Client: What is the target, and where is its binding site?

Consultant: It is a MazG-like family protein from Enterococcus, possibly just one domain of it. The site is largely helical and mixes charged and hydrophobic side chains. All structures and binding effects here are computed, not measured in a laboratory.

Client: The target sequence is: MDELITKVEQWAKDKGLNQADPKEQFLKVAEEFGEIASAMARSNDELFKDSVGDVIVTLIILSMQKGTNVQECLEMAYN

The starting antibody Fv, numbered sequentially along each chain, is: VH: EVQLEQSGAELMKPGASVKISCKATGYTGTHLDMEWIKQRPGHSLEWIGEILTLFSFEYYNEKVKGKVTFTADASSNTAYMQLSSLTSEDSAVYYCARDTVDDNYWGQGTTLTVSS VL: DIELTQSPATLSVTPGDSVSLSCRASQSIENNLHWYQQKSHESPRLLIKYASELMSGIPSRFSGSGSGTDFTLSINSVETEDFGVYFCQQVFSLPHTFGGGTKLDIK

In the template, our best design so far, VH D33 in CDR-H1 only grazes target W11. What does D33T do to the strength of the complex?

Consultant: Nothing notable is predicted. Threonine grazes W11 too, so this marginal contact seems not to need a charge.

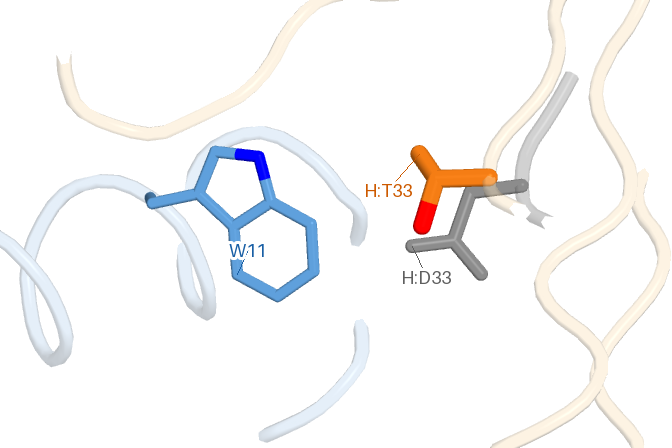
VH D33T beside target W11, with the old side chain gray, the new one orange and the target blue. Throughout, dashed lines are the polar contacts of just the one model drawn; the text counts only contacts that most of the models share.

Client: VH E50 in CDR-H2 rests against target K15. E50L: keep or toss?

Consultant: Either; predicted binding is unaffected, so the template stays. Leucine also rests on K15, suggesting that packing against the lysine is enough here.

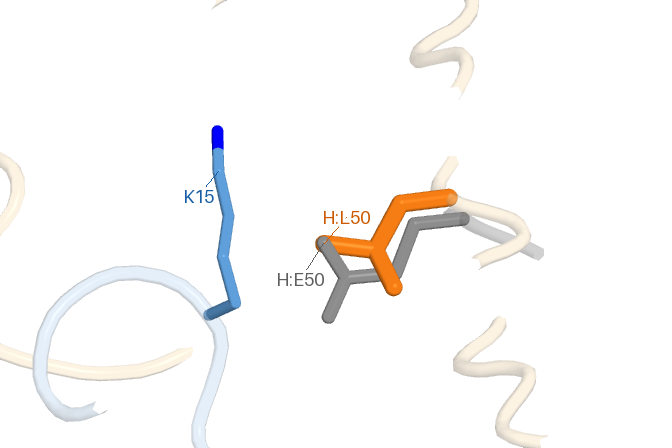
VH E50L beside target K15.

Client: Back to VH D33 and its faint contact with target W11. Is D33N an upgrade?

Consultant: More of a sidegrade in the predictions. Asparagine keeps the shape, drops the charge and, like threonine, only brushes W11.

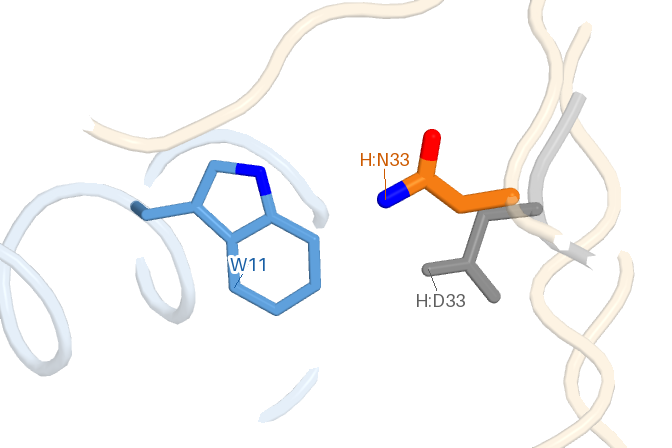
VH D33N beside target W11.

Client: VH D102 in CDR-H3 forms a salt bridge with target K7. Is the D102T candidate better, worse or the same?

Consultant: About the same, as modelled. Threonine makes no lasting contact, so the bridge apparently adds little, as is common when water competes for the charges.

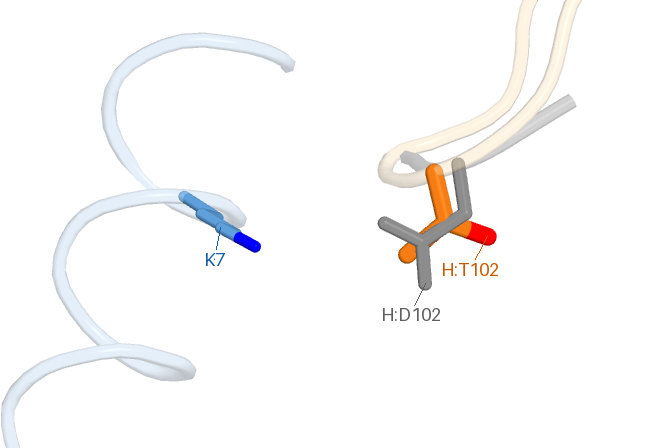
VH D102T beside target K7.

Client: VH L52 in CDR-H2 lies against target K15 and L17. What does L52E do to the complex?

Consultant: It weakens predicted binding greatly. No reliable pose emerges, so the new contacts are unknown. Burying a carboxylate against L17 is probably costly, even with a lysine nearby.

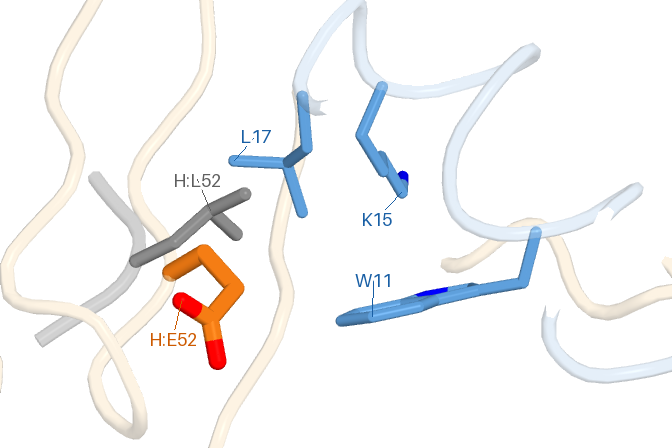
VH L52E with target W11, K15 and L17.

Client: VL Y50 in CDR-L2 packs against target Q10 and D14 and hydrogen-bonds to D14. Y50N: keep or toss?

Consultant: Toss; predicted binding is far worse, and the antibody cannot be placed with confidence. Asparagine is likely too short to replace either the ring or its hydroxyl.

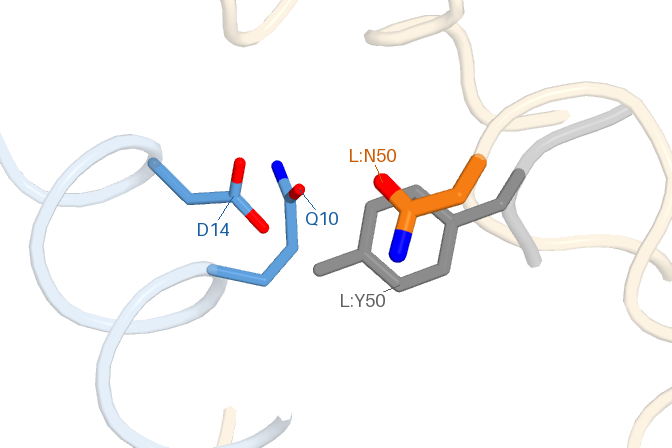
VL Y50N with target Q10 and D14.

Client: VH E35 in CDR-H1 forms a salt bridge with target K15. VH D99 in CDR-H3 makes a backbone hydrogen bond to target W11 and sits near the like-charged D14. Is E35R with D99E an upgrade?

Consultant: No, a large predicted downgrade, with no trustworthy pose. Arginine could repel K15, and the longer acid could approach D14. Neither swap appears alone, so the blame cannot be assigned.

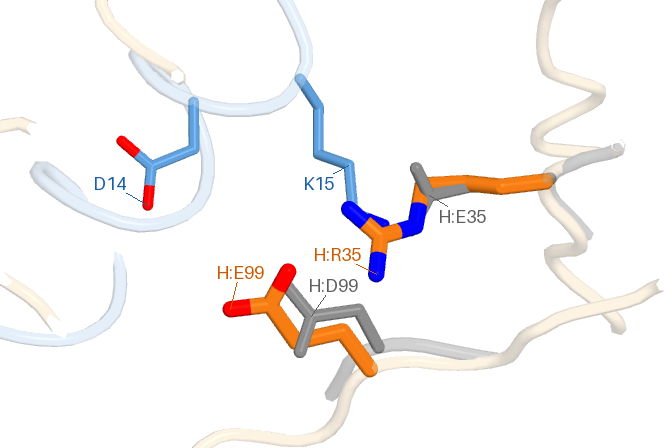
VH E35R and D99E with target D14 and K15.

Client: VH F55 in CDR-H2 nestles against target W11, L17, V57, T58 and I61. How does F55W compare with the template?

Consultant: It is predicted to bind about the same. Tryptophan touches the same residues, while neighboring contacts are traded. A bigger ring seems to fit without adding anything.

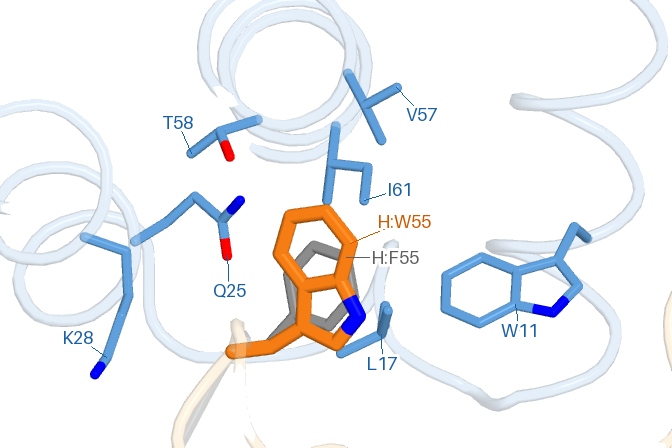
VH F55W with target W11, L17, Q25, K28, V57, T58 and I61.

Client: VL N32 in CDR-L1 hydrogen-bonds to target Q10. What does N32I do to binding?

Consultant: Nothing notable in the model. Isoleucine merely skims Q10 and D14, so that hydrogen bond looks dispensable.

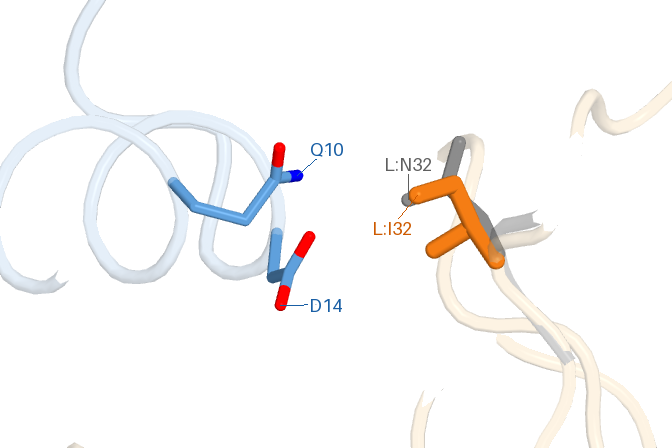
VL N32I with target Q10 and D14.

Client: Back to VH F55, on its largely hydrophobic patch of the target. F55E: keep or toss?

Consultant: Keep; predicted binding improves greatly, and this becomes the template. Glutamate gives up W11, V57 and T58 but still packs against L17 and I61. It gains a hydrogen bond to Q25 and a backbone one to K28. VH H31 also switches its hydrogen bond from target E32 to D54.

The likely reason is that the patch has a polar rim. Glutamate's carbons can lie on the hydrophobic part while its tip bonds to Q25, which neither aromatic ring does.

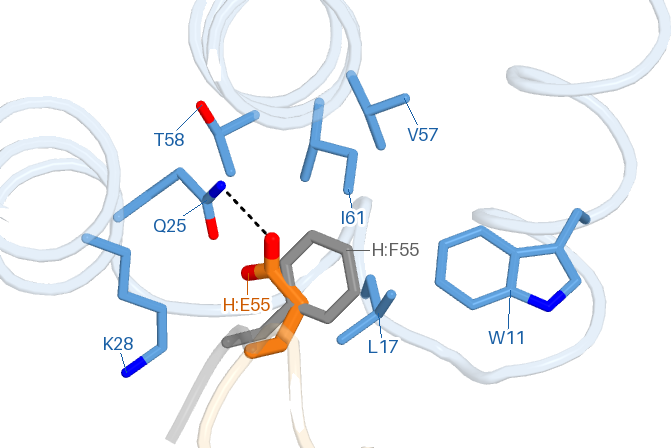
VH F55E with target W11, L17, Q25, K28, V57, T58 and I61.

Client: VL Y50 still packs against target Q10 and D14 and bonds to D14. Is Y50N an upgrade on this template?

Consultant: No, a clear predicted downgrade. There is a pose this time, but asparagine has no stable hold on the target. New contacts from VH D33 to W11 and K15 do not make up for it. Tyrosine's reach seems to matter in both settings.

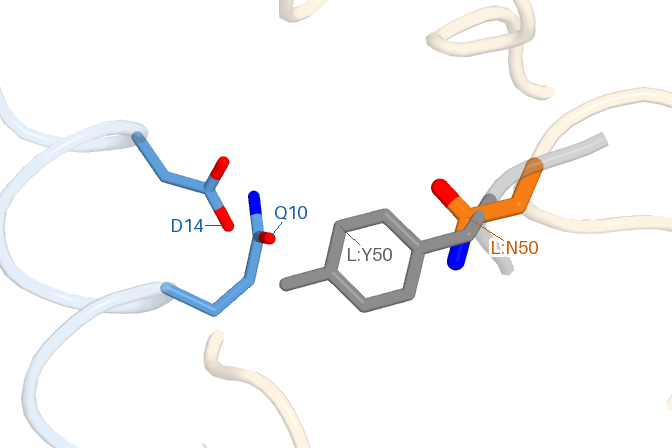
VL Y50N with target Q10 and D14.

Client: VH F57 in CDR-H2 leans on target L17. Is F57W better, worse or the same?

Consultant: The same, by prediction. Tryptophan covers L17 and A20 and hydrogen-bonds to the K15 backbone. Those extra contacts bring no evident gain, so the template keeps phenylalanine.

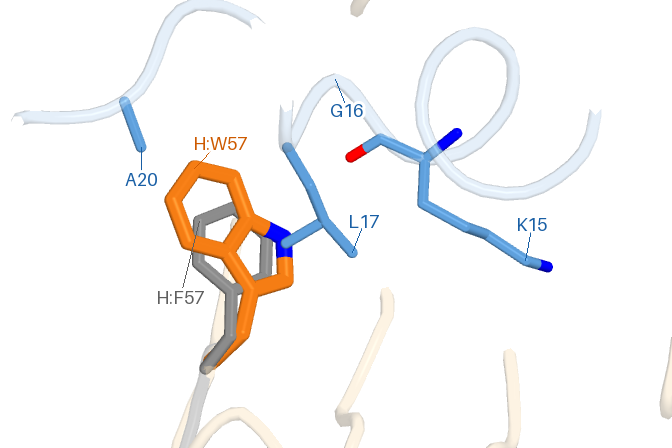
VH F57W with target K15, G16, L17 and A20.

Client: And what does F57K do, replacing that same VH ring on target L17?

Consultant: It strengthens the modelled complex and joins F55E in the template. Lysine still packs against L17 and adds a salt bridge to target E24, while VH L54 and S56 gain hydrogen bonds to target K28. A long chain with a positive tip probably serves both the leucine and the acid, whereas the rings offer E24 no charge.

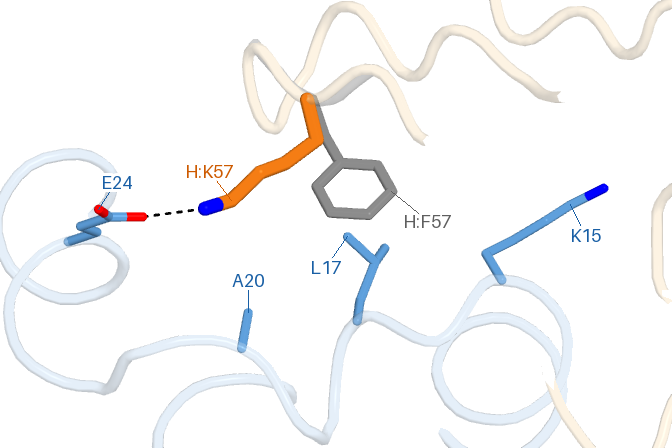
VH F57K with target K15, L17, A20 and E24.

Client: VL N32 now only brushes target Q10 and D14. N32S: keep or toss?

Consultant: Either; predicted binding hardly moves, so the template is unchanged. Serine makes no persistent contact. As with isoleucine, little seems to depend directly on this side chain.

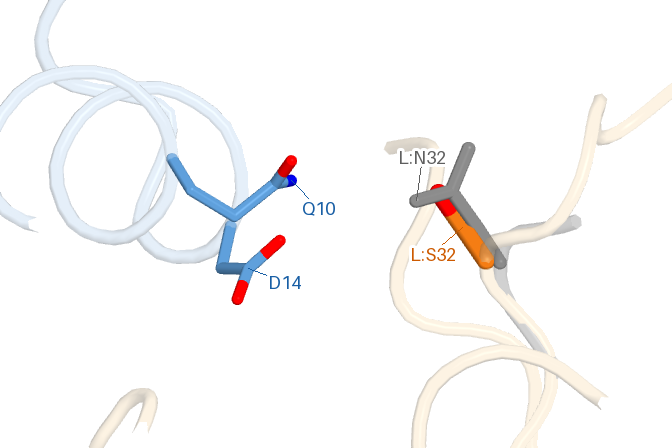
VL N32S with target Q10 and D14.

Client: VL E53 in CDR-L2 has no regular contact with the target. Is E53T an upgrade?

Consultant: A predicted sidegrade. Threonine makes none either, and the position is probably too distant to matter.

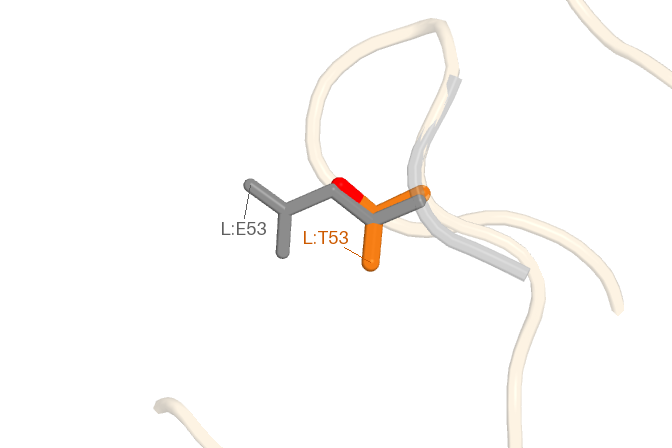
VL E53T, with no target residue near enough to draw.

Client: Take VL N32, which skims target Q10 and D14, and VL M55 in CDR-L2, which has no stable target contact. Is N32S with M55E better, worse or the same?

Consultant: Better, as computed, and both swaps are kept. Neither new side chain holds the target. The gains appear in VH, where D33 forms a salt bridge with target K15, Y59 packs against L17 and T100 against W11.

N32S alone is neutral, which points to M55E or the combination, but M55E never appears alone. Any effect is presumably indirect, and the contacts do not explain how it arises.

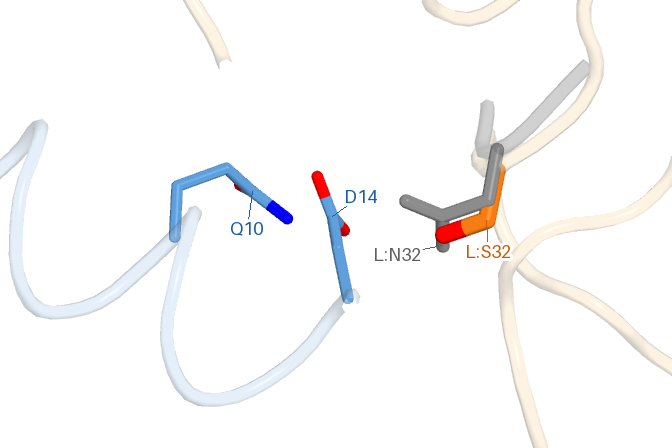
VL N32S with target Q10 and D14.

Client: Which design is best overall?

Consultant: The one with VH F55E and F57K plus VL N32S and M55E. It is predicted to bind far better than the start, with a confidently modelled interface.

Its sequence is: VH: EVQLEQSGAELMKPGASVKISCKATGYTGTHLDMEWIKQRPGHSLEWIGEILTLESKEYYNEKVKGKVTFTADASSNTAYMQLSSLTSEDSAVYYCARDTVDDNYWGQGTTLTVSS VL: DIELTQSPATLSVTPGDSVSLSCRASQSIENSLHWYQQKSHESPRLLIKYASELESGIPSRFSGSGSGTDFTLSINSVETEDFGVYFCQQVFSLPHTFGGGTKLDIK

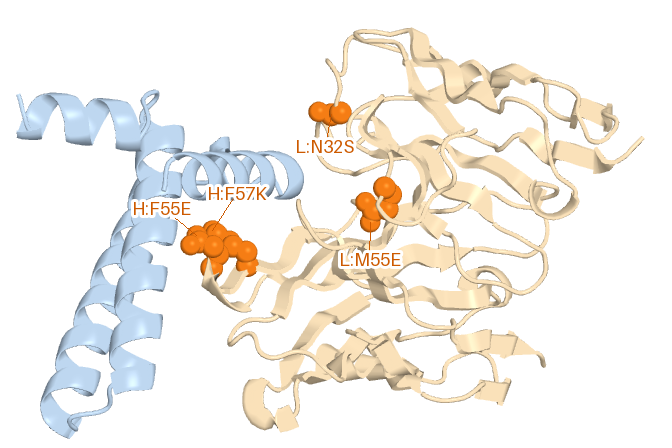
The final complex, with the target pale blue, the binder pale orange and the changed side chains as orange spheres.

Client: What does this target want from a binder?

Consultant: The predictions favor CDR-H2 side chains that pack around target L17 and also reach its polar neighbors: glutamate at VH 55 for Q25 and lysine at VH 57 for E24. They favor hydrophobic leucine at VH 52 against K15 and L17, and tyrosine at VL 50 for Q10 and D14. Acids at VH 33 and 35 pair with K15 in the final model, though VH 33 tolerates neutral residues in the starting design.

VH 50 and 102 and VL 32 and 53 look forgiving, and bigger rings at VH 55 or 57 bring no predicted gain. The models argue against an acid at VH 52, shortening VL Y50 to asparagine, and combining VH E35R with D99E.